Design review of a nanobody against a Microbacterium anaerobic benzoate catabolism transcriptional regulator

The target is the anaerobic benzoate catabolism transcriptional regulator from Microbacterium, possibly a single domain of it.

Target sequence: MVDTERSSALAHVIKTFRTEHVKMSRKELAKRSGVNESTIQKIEDGRSPNPGIFTIAAIAVELGLDVTDLLRRRTGPLRPQSLPRPAAPKSADDS

Starting nanobody, numbered sequentially along the chain: QVQLQESGGGLVQAGGSLRLSCAASGNVSSILSMGWYRQAPGKEREFVAAIYRDGRIGYADSVKGRFTISRDNAKNTVYLQMNSLKPEDTAVYYCASNGWSYWGQGTQVTVSS

Co-folded model of the target and the binder:
Amino acid sequence: MVDTERSSALAHVIKTFRTEHVKMSRKELAKRSGVNESTIQKIEDGRSPNPGIFTIAAIAVELGLDVTDLLRRRTGPLRPQSLPRPAAPKSADDS
Amino acid sequence: QVQLQESGGGLVQAGGSLRLSCAASGNVSSILSMGWYRQAPGKEREFVAAIYRDGRIGYADSVKGRFTISRDNAKNTVYLQMNSLKPEDTAVYYCASNGWSYWGQGTQVTVSS
Repeated sequence: MVDTERSSALAHVIKTFRTEHVKMSRKELAKRSGVNESTIQKIEDGRSPNPGIFTIAAIAVELGLDVTDLLRRRTGPLRPQSLPRPAAPKSADDS
Repeated sequence: QVQLQESGGGLVQAGGSLRLSCAASGNVSSILSMGWYRQAPGKEREFVAAIYRDGRIGYADSVKGRFTISRDNAKNTVYLQMNSLKPEDTAVYYCASNGWSYWGQGTQVTVSS
């Protein structure tokens, strides 16, 4: 069974940071992380919804992302989110 | 746990310049990247620039050539030099580290025509 919603959240973050923020090719990420390019592609396409911790850590380091945050997106409850979804700095009277 | 404190925002005329600062404290050894995002009224927050531990730098296309991100490792601080400012650069600018993991409170930049 594929947990498409959890996979999509992880996939979205990795692809967004690779392509829009870091601006790194999949081939270059593979070279730098030591993760096979095909594995990165499967993760970004949602076809590898639960990659191992070492795979995620290797990718996270190269994209400048927090490993714990990415692990949470692999196994935690999924919510469709706009990019990005931090706590927004708003008035002190709400979240 | 990382804490981020922005400074340097303000009001500036179109064509002018501002320099934003973001000082990191707490578990700074865990920082892999620091960067800037901005949110204009009624719009989604968007990526501006980031600098990575290994020295790589990324910019959004809309700011490339006008904005420069830099880092002072001794102070755990990143800077965003904003030149040739346009009214469309008006936004709250947020410092972030490790992607979307830690955020500052934001600093207002207003560019008047």

All structures and binding effects here are computed rather than measured, and may be mistaken.

The first variant models Leu32 to Val in the binder's CDR1, and it appears to leave binding about the same. Both side chains rest against target Gly64, so the extra length of leucine seems to add little. Away from the mutation, framework Trp103 loses touch with target Pro86. The starting design remains the template, the best design so far and the base for the next variant.

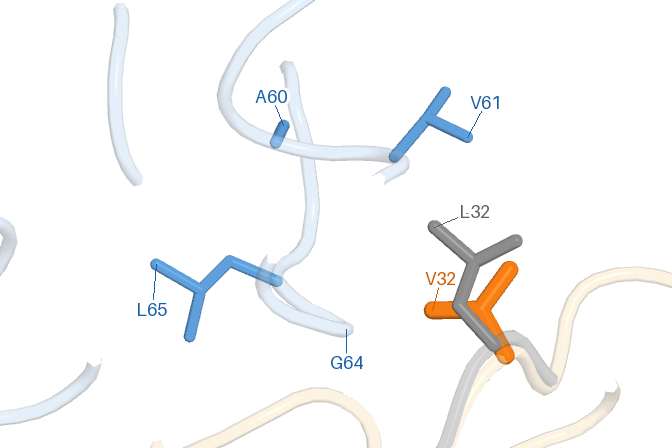
Leu32 to Val near target Val61, Gly64 and Leu65, with the old side chain gray, the new one orange and target residues blue. Only one of the repeated predictions is pictured each time, with dashes for its possible hydrogen bonds; the text follows the consensus of the predictions, so the two can differ.

Once Leu32 to Pro and Ser33 to Ala in CDR1 are introduced with Asp54 to Glu in CDR2, the nanobody is predicted to bind far more weakly. No reliable complex emerges. In the template, Ser33 hydrogen-bonds to the backbone of target Gly64, and Asp54 forms a salt bridge with target Arg32. Alanine lacks the hydroxyl, proline constrains the loop and glutamate moves the charge outward, so any could be responsible. None is kept.

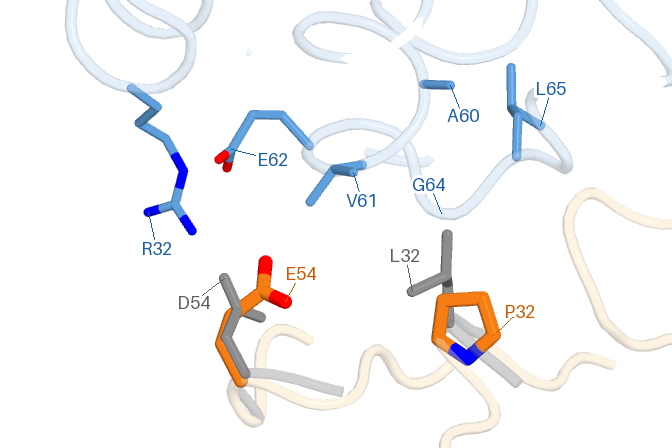
Leu32 to Pro and Asp54 to Glu, overlaid on the template's pose near target Arg32, Glu62 and Gly64.

In silico, Leu32 to Asn, combined with Trp100 to Val and Ser101 to Arg in CDR3, should raise affinity. Asn32 stays against target Gly64 and adds a hydrogen bond to the backbone of Leu65. Val100 keeps only target Phe17 from the broad, largely hydrophobic patch that tryptophan covered. Arg101 reaches beyond target Asp66 to Asp69, an acidic surface that should suit it, and binder Asn98 gains a hydrogen bond to Asp66. The credit cannot be divided here, and all three mutations enter the template.

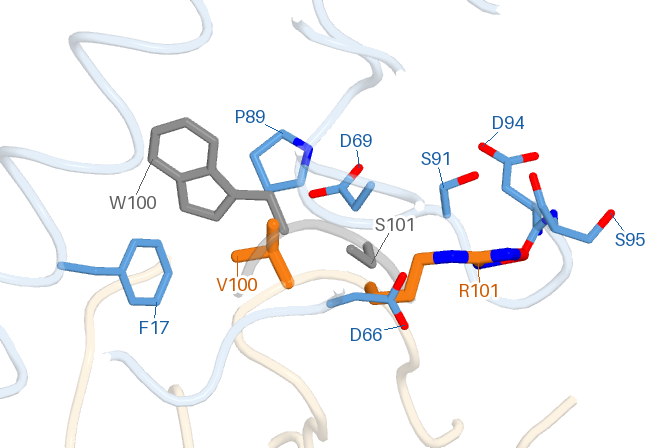
Trp100 to Val and Ser101 to Arg beside target Phe17, Asp66 and Asp69.

Next come Asn32 to Ile, Tyr59 to Pro in CDR2 and Asn98 to Asp in CDR3, which together seem to hurt predicted binding badly. The model cannot place this variant with confidence. Isoleucine has no polar group for target Leu65, proline may disturb the backbone hydrogen bond from position 59 to target Lys23, and Asp98 would bring a negative charge to target Asp66. These possibilities are not separated, and the template stands.

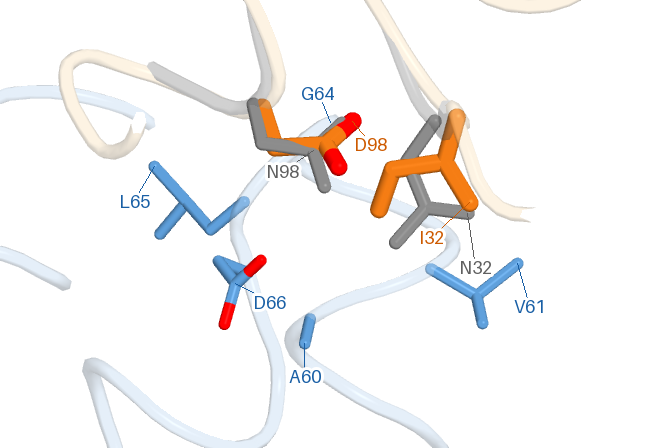
Asn32 to Ile and Asn98 to Asp, superimposed on the template's pose near target Gly64, Leu65 and Asp66.

Binding is evaluated for Gly58 to Leu in CDR2, which hurts it severely in the prediction. The glycine only grazes target His21, yet the variant has no dependable pose. That faint contact does not explain the loss; perhaps leucine lacks room, or the binder's backbone needs glycine here. Gly58 stays.

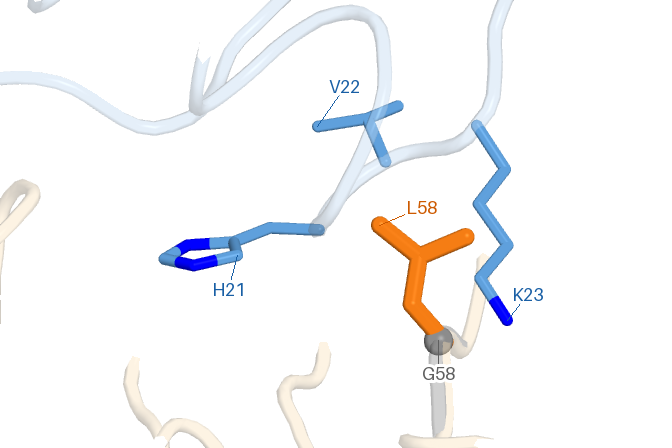
Gly58 to Leu, placed on the template's pose beside target His21, Val22 and Lys23.

What is modeled next is Tyr52 to Trp in CDR2, with Gly99 to Tyr and Arg101 to Lys in CDR3, and the set appears to impair binding greatly. No convincing arrangement is found. In the template, Tyr52 lies against target Val22, Leu63 and Gly64, while Gly99 makes a backbone-to-backbone hydrogen bond with Gly64. Added bulk could crowd either spot, and lysine might not match arginine's contacts with target Asp66 and Asp69. All three are dropped.

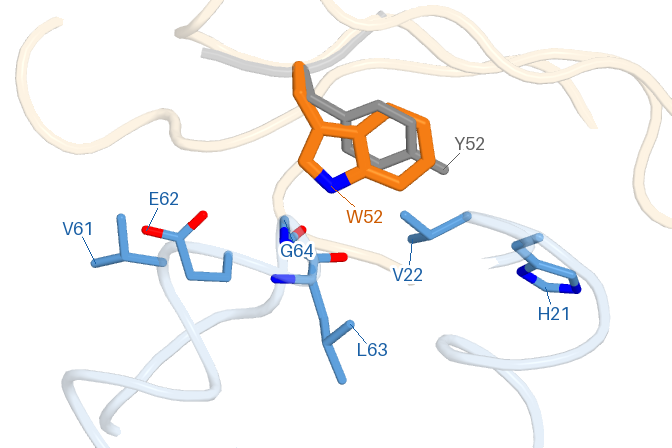
Tyr52 to Trp, overlaid on the template's pose near target Val22, Leu63 and Gly64.

With Asn32 to Leu, Tyr59 to Phe and Gly99 to Asn in place, the nanobody is expected to be a much weaker binder. Its position on the target becomes uncertain. Leu32 was tolerated in the starting design, and Phe59 could in principle keep the backbone bond to target Lys23. Suspicion therefore falls on replacing Gly99, so close to the target's backbone, although that mutation is never tested alone. The template is unchanged.

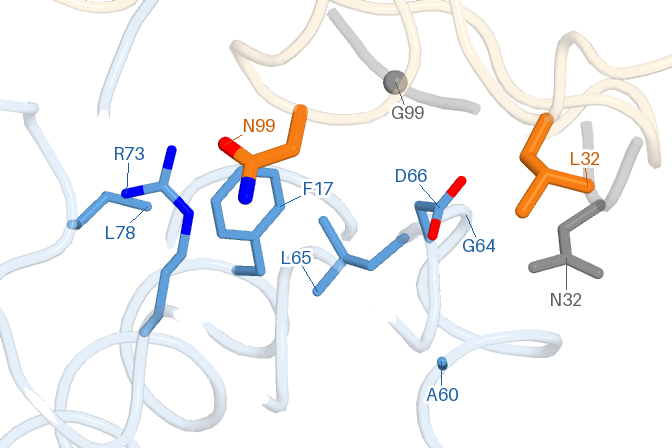
Asn32 to Leu and Gly99 to Asn with target Phe17, Gly64, Leu65 and Asp66.

In silico, Tyr52 to Phe should lower affinity. The ring still meets target Val22, Leu63 and Gly64, and no hydrogen bond from the missing hydroxyl was evident, so the local contacts offer no explanation. Elsewhere, binder Asn98 loses contact with target Leu65, and binder Arg101 comes near the like charge of target Arg72. Either might contribute. The mutation is not kept.

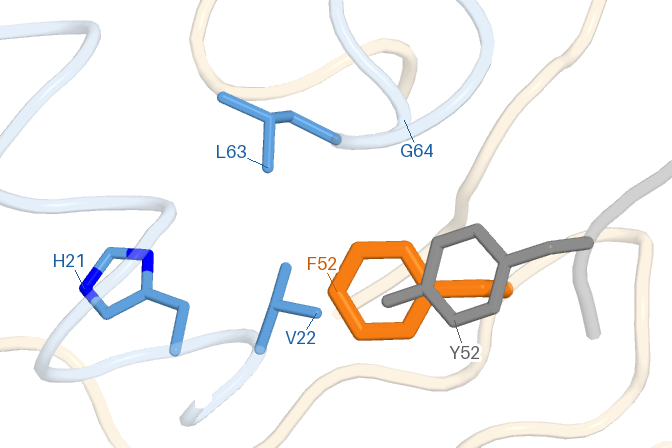
Tyr52 to Phe beside target Val22, Leu63 and Gly64.

Ser33 to Val, in CDR1, seems very harmful to predicted binding. Serine sits against target Gly64 and hydrogen-bonds to its backbone, whereas the valine variant finds no trustworthy pose. A branched, nonpolar side chain probably suits this close polar contact poorly. Ser33 stays.

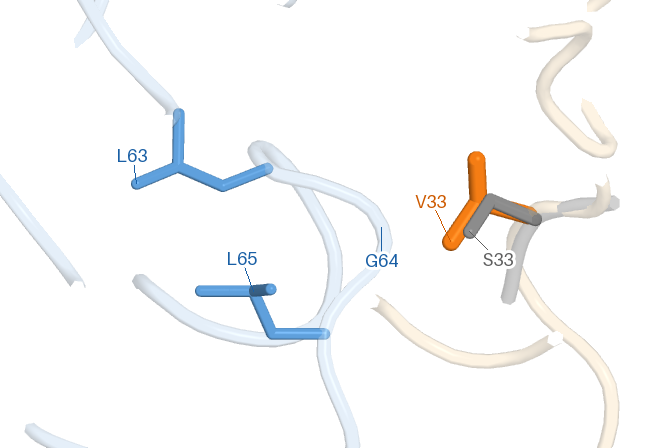
Ser33 to Val, superimposed on the template's pose near target Leu63, Gly64 and Leu65.

Binding is computed for Tyr52 to Asp, which weakens it sharply. The complex can no longer be modeled reliably. Aspartate would put a charge against the nonpolar side chains of target Val22 and Leu63, near acidic Glu62, which is a plausible cause. The template keeps its tyrosine.

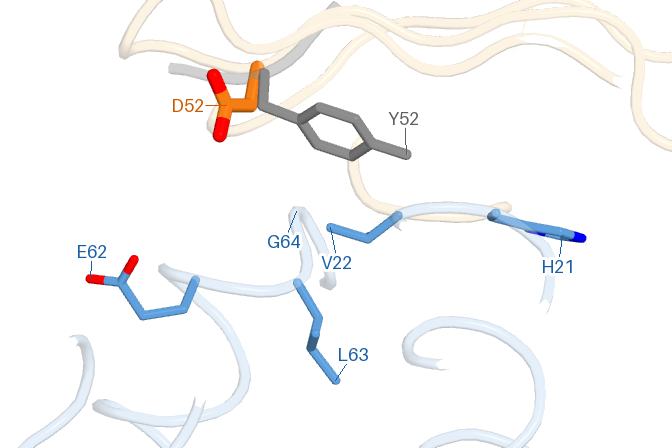
Tyr52 to Asp, overlaid on the template's pose near target Val22, Glu62 and Leu63.

The next variant models Tyr102 to Met in CDR3, and it appears to impair binding. Tyrosine only brushes target Asp66, and methionine makes no consistent contact with the target. So small a difference hardly explains the result, though the ring may help support the loop. Tyr102 is retained.

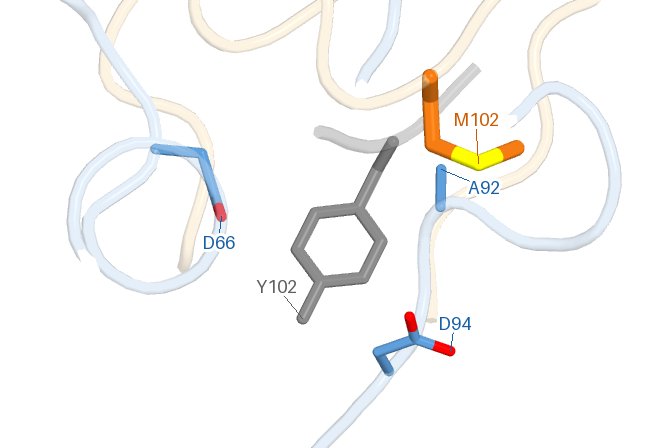
Tyr102 to Met with target Asp66, Ala92 and Asp94.

Once Asn32 to Thr is introduced, the nanobody is predicted to bind more tightly. Threonine preserves the contact with target Gly64 and the hydrogen bond to the Leu65 backbone, and adds one to the backbone of Gly64. The pose shifts, and binder Asn98 loses contact with Leu65. A short side chain with a hydroxyl seems well matched to this exposed stretch of target backbone. Thr32 joins the template.

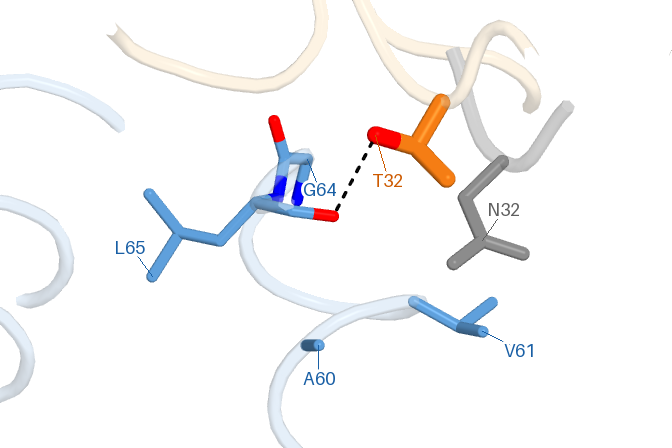
Asn32 to Thr beside target Val61, Gly64 and Leu65.

In silico, Ser33 to Arg should lower affinity drastically. Serine's hydrogen bond to target Gly64 gives way to a complex too uncertain to interpret. Arginine can donate hydrogen bonds but is much longer, so together with the valine result this suggests a need for both small size and polarity. Ser33 again stays.

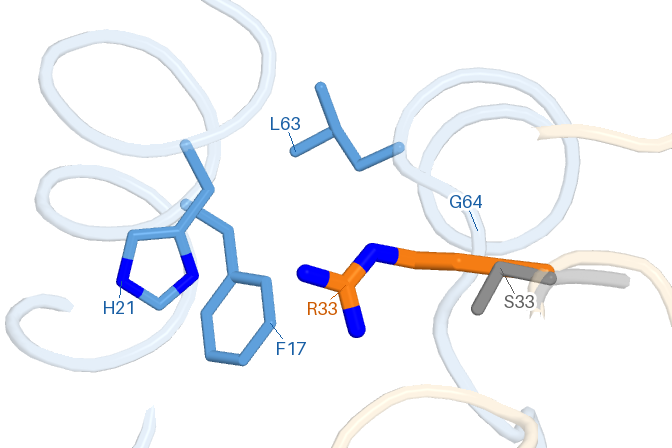
Ser33 to Arg, placed on the template's pose near target Phe17, His21 and Gly64.

Asp54 to Asn, in CDR2, seems to carry a heavy cost in predicted binding. The aspartate forms a salt bridge with target Arg32 while lying near the like charge of target Glu62. Asparagine has a similar shape without the charge, and it yields no credible pose. The attraction apparently outweighs the repulsion in this template, which keeps Asp54.

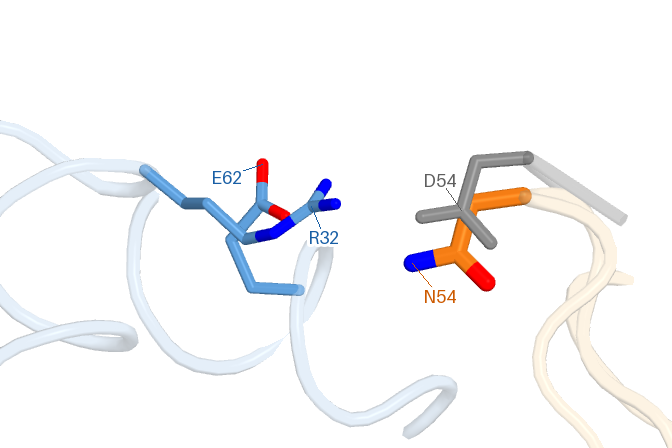
Asp54 to Asn with target Arg32 and Glu62.

Binding is evaluated for Arg101 to Ser, a return to the starting residue, which hurts it in the model. By now arginine contacts target Asp66 and Asp69 and forms a salt bridge with Asp66. Serine merely touches Asp66. This isolates one of the three mutations adopted together earlier and suggests that reach and positive charge matter here. Arg101 remains.

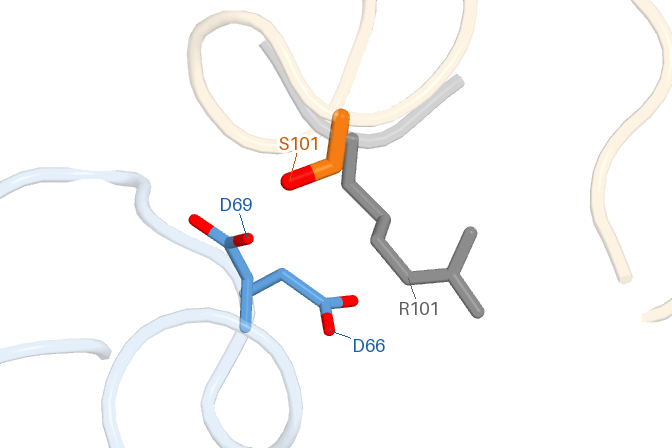
Arg101 to Ser beside target Asp66 and Asp69.

What is modeled in this case is Tyr52 to Leu, and it appears to enhance binding. Leucine meets the same target residues, Val22, Leu63 and Gly64, while nearby binder Arg56 gains a salt bridge with target Glu62. Hydrophobicity alone cannot be the reason, since phenylalanine did worse than tyrosine in an earlier template. A compact aliphatic shape may fit better and let CDR2 settle. Leu52 is carried forward.

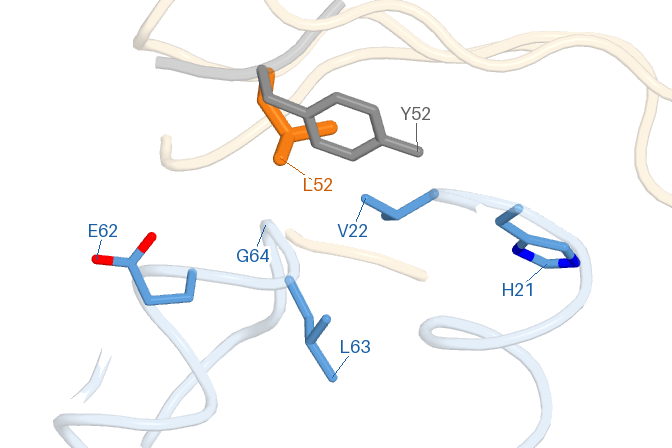
Tyr52 to Leu beside target Val22, Glu62, Leu63 and Gly64.

Once Asp54 to Glu, Gly58 to His and Asn98 to Leu are introduced, the nanobody is expected to bind far more weakly. No well-defined complex results. Leucine cannot reproduce the side-chain hydrogen bonding available to Asn98 at target Asp66, and histidine adds bulk where Gly58 already resisted replacement. Asp54 now lies near target Glu62 without its bridge to target Arg32, and glutamate keeps that like charge. No single cause is established, and none of the mutations is kept.

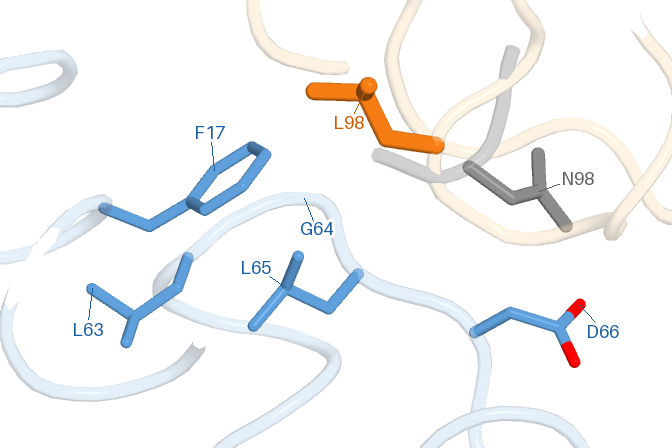
Asn98 to Leu, overlaid on the template's pose near target Gly64, Leu65 and Asp66.

The best design overall carries Leu32 to Thr, Tyr52 to Leu, Trp100 to Val and Ser101 to Arg. It is predicted to bind far better than the starting nanobody, with moderate confidence in the modeled interface.

Final sequence: QVQLQESGGGLVQAGGSLRLSCAASGNVSSITSMGWYRQAPGKEREFVAAILRDGRIGYADSVKGRFTISRDNAKNTVYLQMNSLKPEDTAVYYCASNGVRYWGQGTQVTVSS

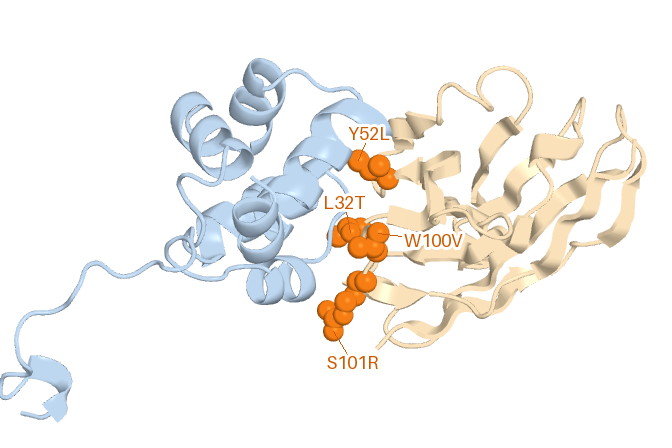
The whole final complex, with the target pale blue, the binder pale orange and side chains that differ from the start as orange spheres.

The predictions favor a binder that closely follows the target loop from Gly64 to Asp66. Small hydroxyl-bearing residues at binder positions 32 and 33 hydrogen-bond to its backbone, Gly99 pairs with it through the main chain, and Asn98 bonds to Asp66. They favor leucine at position 52 against target Val22 and Leu63, and arginine at 101 against the acidic patch of Asp66 and Asp69, despite nearby Arg72. Val100 appears sufficient at target Phe17, though its own effect is not isolated.

Around this core, binder Tyr37 and Phe47 rest on target His21, the Tyr59 backbone and Asp61 engage target Lys23, and Arg56 pairs with target Glu62. The models also favor keeping Tyr102 and Asp54, although the latter's salt bridge is absent from the final pose. They argue against valine or arginine at 33, phenylalanine or aspartate at 52, a neutral amide at 54 and bulk at 58. Replacing Asn98 or Gly99 also looks risky, but that evidence comes only from combined mutations.